# Editing a nanobody against Gp323

The surface of Gp323 that this nanobody covers is a set of strands and their adjoining loops. Hydrophobic and aromatic side chains sit along the strands, bordered by polar groups and several positive charges.

Target sequence: MKQIDECLDRFFSGMPPLKHKWQARWHKDYSHIMILFHYQHVVLVYDTNEKKIQYEWWEVPTDKRGLDAAKEYLKRNNL

Starting nanobody, 122 residues: EVQLQASGGGLVQAGGSLRLSCAASGSSSFILSMAWYRQSPGKERELVAKSFFDSIKYADSVKGRFTISNDAAKNTVDLQMNSLKPEDTAVYYCNADVVIGRGGDVLQEDVWGQGTQVTVSS

Computed backbone of the complex, before any changes:
Amino acid sequence: MKQIDECLDRFFSGMPPLKHKWQARWHKDYSHIMILFHYQHVVLVYDTNEKKIQYEWWEVPTDKRGLDAAKEYLKRNNL
Amino acid sequence: EVQLQASGGGLVQAGGSLRLSCAASGSSSFILSMAWYRQSPGKERELVAKSFFDSIKYADSVKGRFTISNDAAKNTVDLQMNSLKPEDTAVYYCNADVVIGRGGDVLQEDVWGQGTQVTVSS
């Protein structure tokens, strides 16, 4: 999913997020915890040190597609 | 906006138990973590227990005596305090890290509840 790939490429490169439906942010207090948003919804909370999903959620198919794409991105890049 | 309401404080004899509860309310927010802090007169506020999904952290001084637990259905976090000591006397505060949606953007903020007094007498 190109939107997720672009979102996460920018995030891990330290670039500001695009004004887009998908955004990734570091947790303000835990510099190794990534939070992935679809609109205002938290879809994934991920520990990049332990390589562990702390939380995942989806309600509609577009949430699920983005969530799955994010998991695949993390796996593919050994993150 | 998220609001936190702490309850369950009181007076108890040393060796006794209390259970604190922190209830979160509000719309358009997601709670990332919840924690209990405490502050004694003349001292800085210190972390007592923090719950971040599967990760739980306790201050060394309370480890083995206090237990933090979540109830996702009620949006509450509780602190079970056993084997209480006079040095546990403090105002206890609950805290949450929250995600707040605004105008198509998201913010991460700390929210604090009102304190609840715990007093442990000999």
């Amino acid at each position: 999913m190109k939107q997720i790939d672009e979102c996460l490429d920018r995030f891990f490169s330290g670039m500001p997020p695009l004004k887009h439906k998908w955004q990734a942010r570091w947790h303000k207090d835990y510099s190794h915890i990534m939070i992935l948003f679809h609109y205002q919804h938290v879809v994934l909370v991920y520990d990049t040190n332990e390589k562990k999903i702390q939380y995942e959620w989806w309600e509609v198919p577009t949430d699920k597609r983005g969530l799955d794409a994010a998991k695949e991105y993390l796996k593919r890049n050994n993150l | 906006e998220v609001q936190l309401q702490a309850s369950g404080g009181g007076l108890v004899q040393a060796g006794g138990s209390l259970r604190l509860s922190c209830a979160a309310s509000g719309s358009s927010s997601f709670i990332l973590s919840m924690a209990w802090y405490r502050q004694s007169p003349g001292k800085e506020r210190e972390l007592v227990a923090k719950s971040f999904f599967d990760s739980i952290k306790y201050a060394d001084s309370v480890k083995g005596r206090f237990t933090i637990s979540n109830d996702a259905a009620k949006n509450t976090v509780d602190l079970q305090m056993n084997s209480l000591k006079p040095e546990d006397t403090a105002v206890y505060y609950c805290n949450a890290d929250v995600v707040i949606g605004r105008g198509g953007d998201v913010l991460q903020e700390d929210v604090w509840g009102q304190g609840t007094q715990v007093t442990v007498s000999s």

Numbering runs sequentially along each chain, without an antibody scheme. All structures and binding outcomes here are computational predictions, and none has been measured.

At the start, the nanobody's CDR1 loop touches target I35, V42 and Y55. CDR2 covers a patch that includes target Y30, I33 and V45, while CDR3 reaches target R25, K28 and F37. Each mutant is compared with the parent sequence, meaning the best design so far. Edits always refer to nanobody positions.

## F52W + D110P

Predicted affinity is lower for F52W + D110P. In the parent, F52 in CDR2 nestles against target H27, Y30 and I33, and D110 in CDR3 forms a salt bridge with target K28. Tryptophan adds bulk, while proline removes the charge and restricts the backbone. The mutant has no reliable modelled pose, and either edit could be responsible.

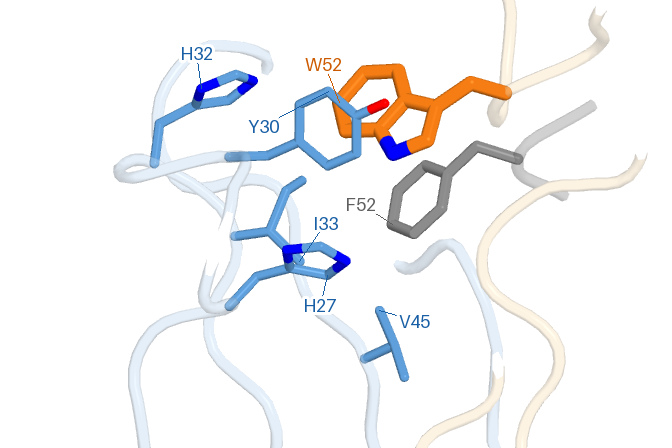
F52W near target H27, Y30, I33 and V45, with the old side chain gray, the new one orange and target residues blue. Only one of the repeated predictions is pictured each time, with dashes for its possible hydrogen bonds; the text counts only contacts that most of the models share.

## I100Y

I100Y is predicted to be neutral. Neither isoleucine nor tyrosine holds a steady target contact at this CDR3 position, which may explain the indifference. Nanobody V106 picks up a contact with target R25, but the parent stays.

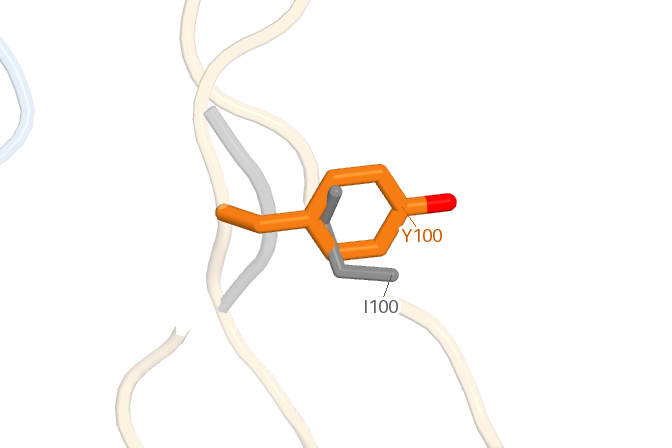
I100Y, with no target residue close enough to draw.

## V99A + I100Y

The modelled interface improves greatly with V99A + I100Y. V99 lies against target F37 and V42, whereas alanine keeps only F37, and Y100 still has no steady partner. Farther along CDR3, the G104 backbone gains a hydrogen bond to target Q23, D105 meets target K19, and V106 meets Q23.

Since I100Y alone changes little, the gain points to V99A, at least alongside Y100. A smaller side chain may let the loop settle more closely onto the target. This mutant becomes the parent sequence.

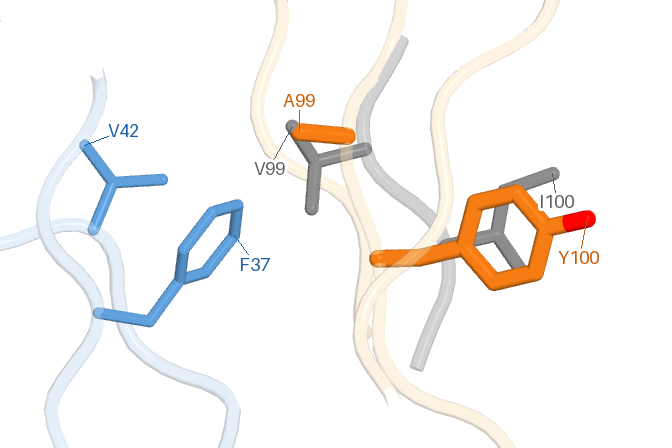
V99A + I100Y, shown with target F37 and V42.

## F30Y

F30Y raises predicted affinity. In CDR1, the phenylalanine rests on target V42 and Y55, but the tyrosine lies against target Q40, a polar partner that may suit its hydroxyl. Nanobody L32 now reaches V42, and G101 gains a backbone-to-backbone hydrogen bond with Q40, although D105 loses target K19. F30Y is carried forward.

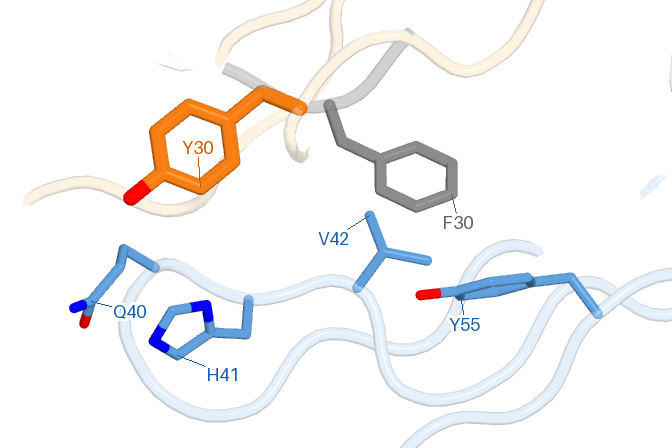
F30Y among target Q40, H41, V42 and Y55.

## K50Y + E109R

K50Y + E109R is predicted to be strongly deleterious. In the parent, K50 in CDR2 only grazes target D29 and Y30, and E109 in CDR3 is at the fringe of target K28. The edits remove a positive charge near an acid and introduce one near a lysine, so electrostatics may contribute. Without a dependable pose for the mutant, the cause remains open.

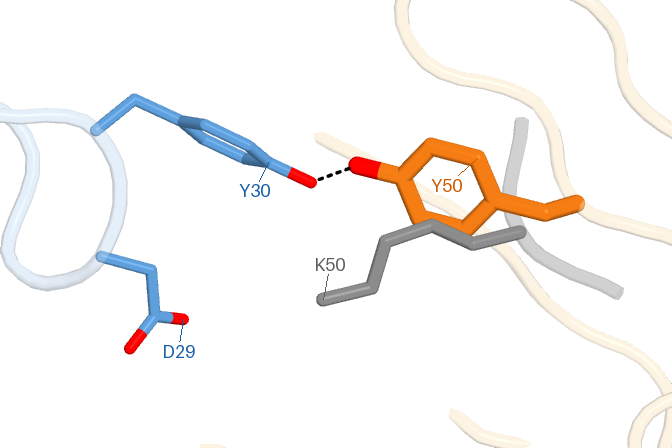
K50Y beside target D29 and Y30.

## E109D

With E109D, predicted affinity is much lower. Aspartate keeps the charge and, like glutamate, only brushes target K28. Elsewhere, nanobody Y30 loses target Q40, L32 loses target V42, and D97 loses a hydrogen bond to target H27. The local contacts do not explain why a shorter side chain has such reach.

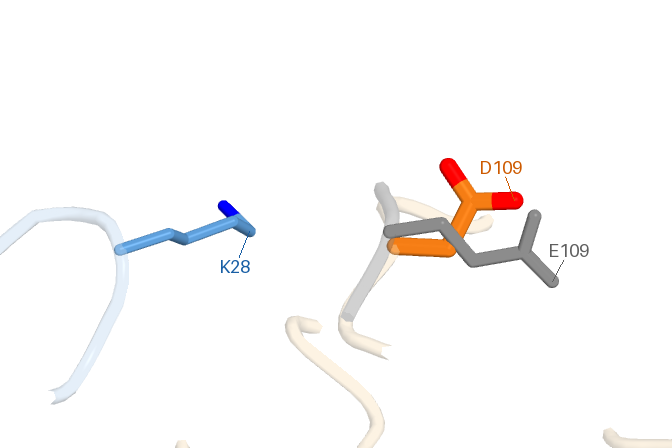
E109D next to target K28.

## G103E

G103E leaves predicted affinity about the same. Neither residue engages the target steadily from this part of CDR3. The backbone of nanobody R102 gains a hydrogen bond to target Q23 while D105 loses its salt bridge with target R25, changes that may offset each other. The parent is kept.

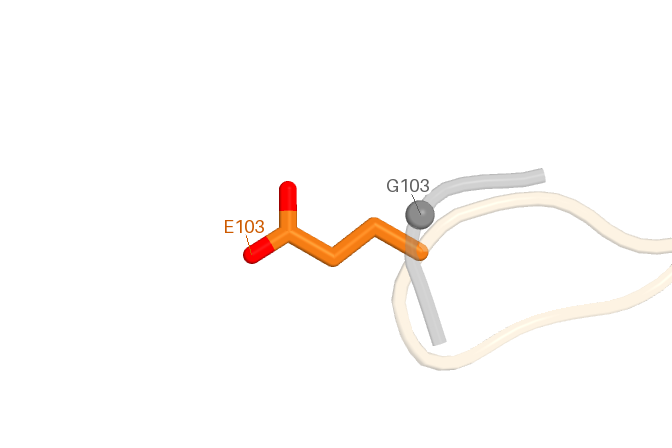
G103E, with no target residue near enough to show.

## G104S

The modelled interface holds level with G104S. Serine preserves glycine's backbone hydrogen bond to target Q23 and adds a contact with target K19. There is apparently room for a side chain here, but this small one does not displace the parent.

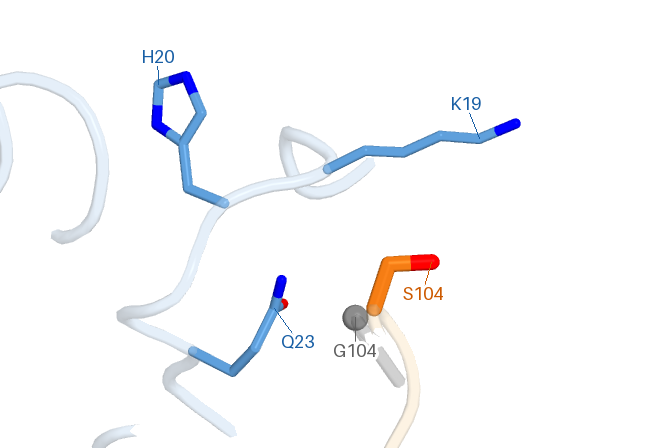
G104S alongside target K19, H20 and Q23.

## V106P

V106P makes little difference to predicted affinity and is not adopted. Proline, compact and nonpolar like valine, covers the same target residues: Q23, R25 and F37. Nanobody K50 gains a hydrogen bond to target Y30, and G103 gains a backbone one with target Y39, while the D105 salt bridge to target R25 disappears.

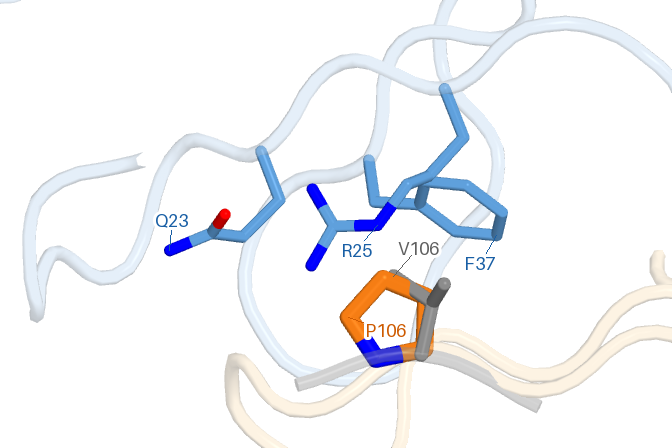
V106P against target Q23, R25 and F37.

## Y100K + G104Y

Y100K + G104Y is predicted to be beneficial. Y100 only skims target F37 and Q40, whereas the flexible lysine lies against Q40. At position 104, the backbone hydrogen bond to target Q23 gives way to a tyrosine resting on target K19 and H20, where a ring can offer broad contact. Either edit or both could supply the gain, and the pair enters the parent sequence.

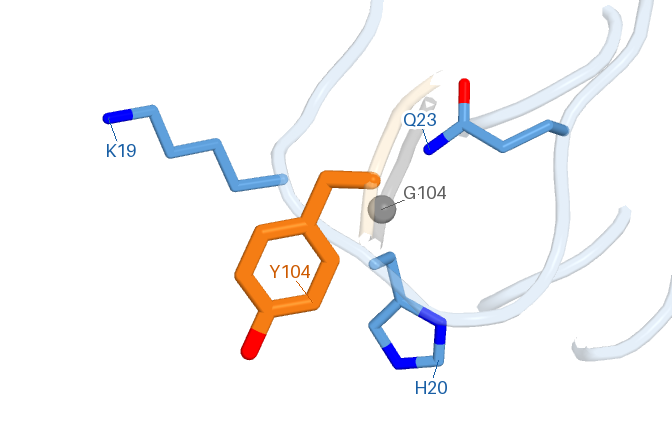
G104Y with target K19, H20 and Q23.

## F52I + D97P

The modelled interface deteriorates sharply with F52I + D97P. Isoleucine retains target Y30 but loses the ring's contacts with target H27 and I33. In CDR3, proline still touches target K28 but cannot reproduce aspartate's salt bridge to it or hydrogen bond to H27. Nanobody L32, F53 and K100 also lose contacts. Both edits remove plausible anchors, and their effects cannot be separated.

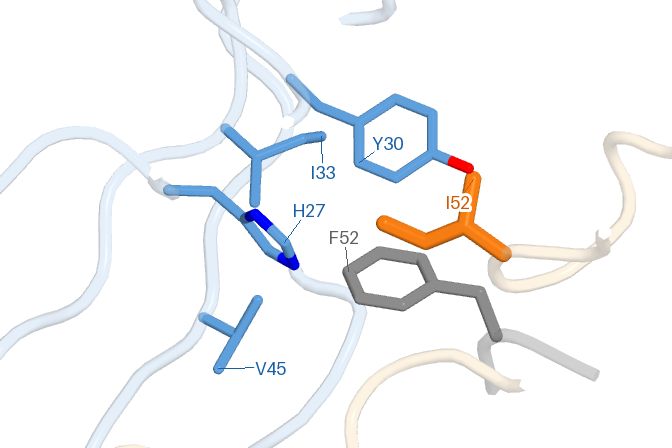
F52I facing target H27, Y30, I33 and V45.

## F53L + D110H

Predicted affinity falls steeply for F53L + D110H. In CDR2, F53 spans target V45, Q54 and Y55, but leucine misses Y55. Histidine at 110 replaces the salt bridge to target K28 with hydrogen bonds to K28 and D29. That removes an acid from beside the acidic D29, yet any relief seems outweighed by losing the aromatic contact, the charge pair or both.

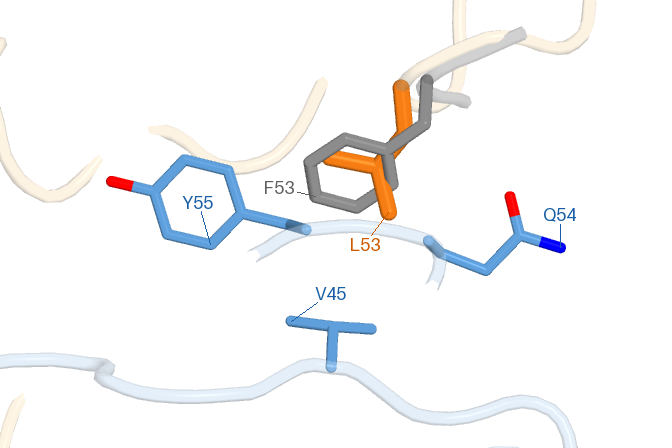
F53L near target V45, Q54 and Y55.

## G101T

G101T brings a large drop in predicted affinity. Threonine touches target F37 and Q40, but glycine's backbone hydrogen bond with Q40 is gone. Nanobody Y30 shifts from target Q40 to V42, L32 shifts from V42 to I35, and D97 loses its bond to target H27. This stretch of CDR3 may need glycine's small size or backbone freedom.

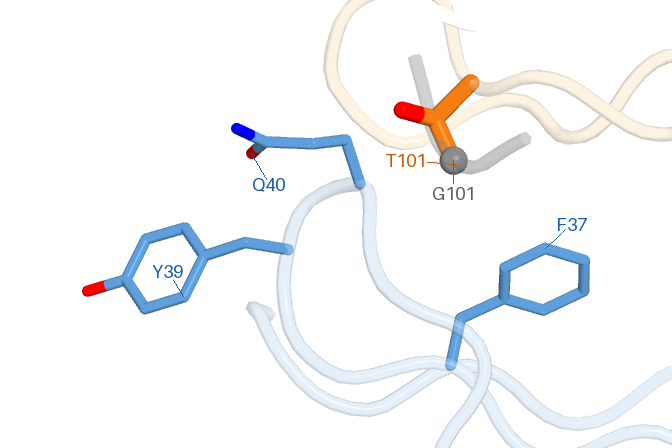
G101T beside target F37, Y39 and Q40.

## V106Q

The modelled interface is much poorer with V106Q. Glutamine touches target R25 and F37, just as valine does in this parent. However, nanobody Y30 moves from target Q40 to V42, L32 loses V42, and K100 loses Q40. Given that proline was tolerated earlier, the site seems to prefer a compact, nonpolar residue to a longer, polar one.

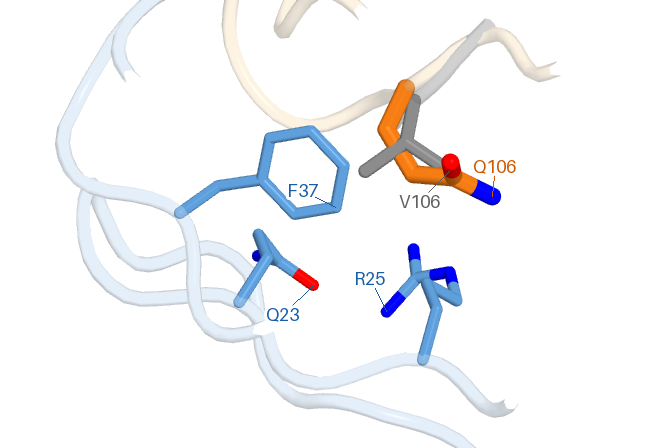
V106Q with target Q23, R25 and F37.

## A99R

A99R is predicted to be highly deleterious. Alanine sits against target F37, while the arginine mutant yields no trustworthy pose. A long, charged side chain probably fits poorly in this hydrophobic spot, consistent with the earlier gain on replacing valine with alanine.

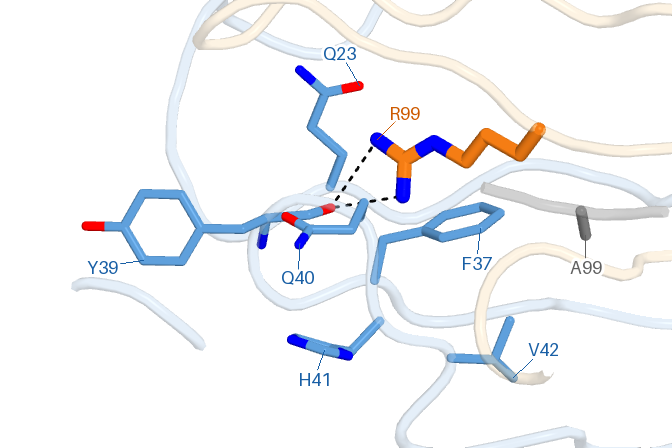
A99R amid target Q23, F37, Y39, Q40, H41 and V42.

## F53G + D97L

For F53G + D97L, predicted affinity is far lower. Glycine gives up target V45 and Y55 and scarcely reaches Q54. Leucine touches target K28 but forfeits the salt bridge and the hydrogen bond to target H27. Nanobody K100 also loses target Q40. New contacts, including a salt bridge from nanobody K50 to target D29, apparently fail to compensate, and neither edit can be singled out.

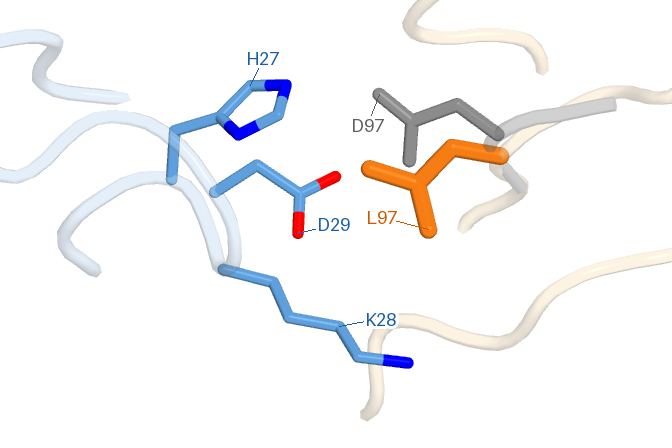
D97L near target H27, K28 and D29.

## What the predictions favor on Gp323

The best design comes from the Y100K + G104Y mutant and differs from the start by F30Y + V99A + I100K + G104Y. Its predicted affinity is far higher, and its interface is modelled with confidence.

Final nanobody: EVQLQASGGGLVQAGGSLRLSCAASGSSSYILSMAWYRQSPGKERELVAKSFFDSIKYADSVKGRFTISNDAAKNTVDLQMNSLKPEDTAVYYCNADVAKGRGYDVLQEDVWGQGTQVTVSS

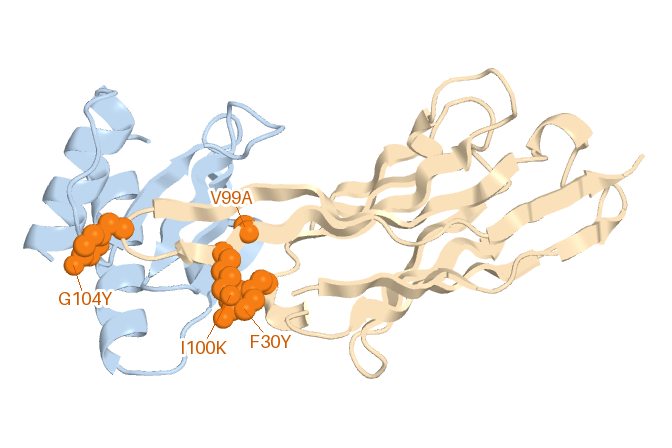
The final complex, with the target pale blue, the nanobody pale orange and side chains that differ from the start as orange spheres.

The predictions favor small residues near target F37 and Q40: alanine at nanobody position 99, glycine at 101, and compact, nonpolar valine or proline at 106. Target Q40 is a hub, hydrogen bonding to nanobody Y30 and the G101 backbone while touching K100. That lysine is favored as a pair with Y104, which covers target K19 and H20.

In CDR2, the models support keeping F52 against target H27, Y30 and I33, and F53 against target V45, Q54 and Y55. Nanobody acids meet the target's positive charges: D97 and D110 pair with K28, D54 with K52, and D105 with R25. The evidence for F52, F53, D97 and D110 comes only from double edits, and D54 and D105 are never edited.

The predictions argue against a bulky charge at 99, a branched residue at 101, a long polar one at 106, and even shortening E109. Several of these edits preserve or add local contacts while disturbing distant ones, so a substitution is best judged across the whole modelled interface.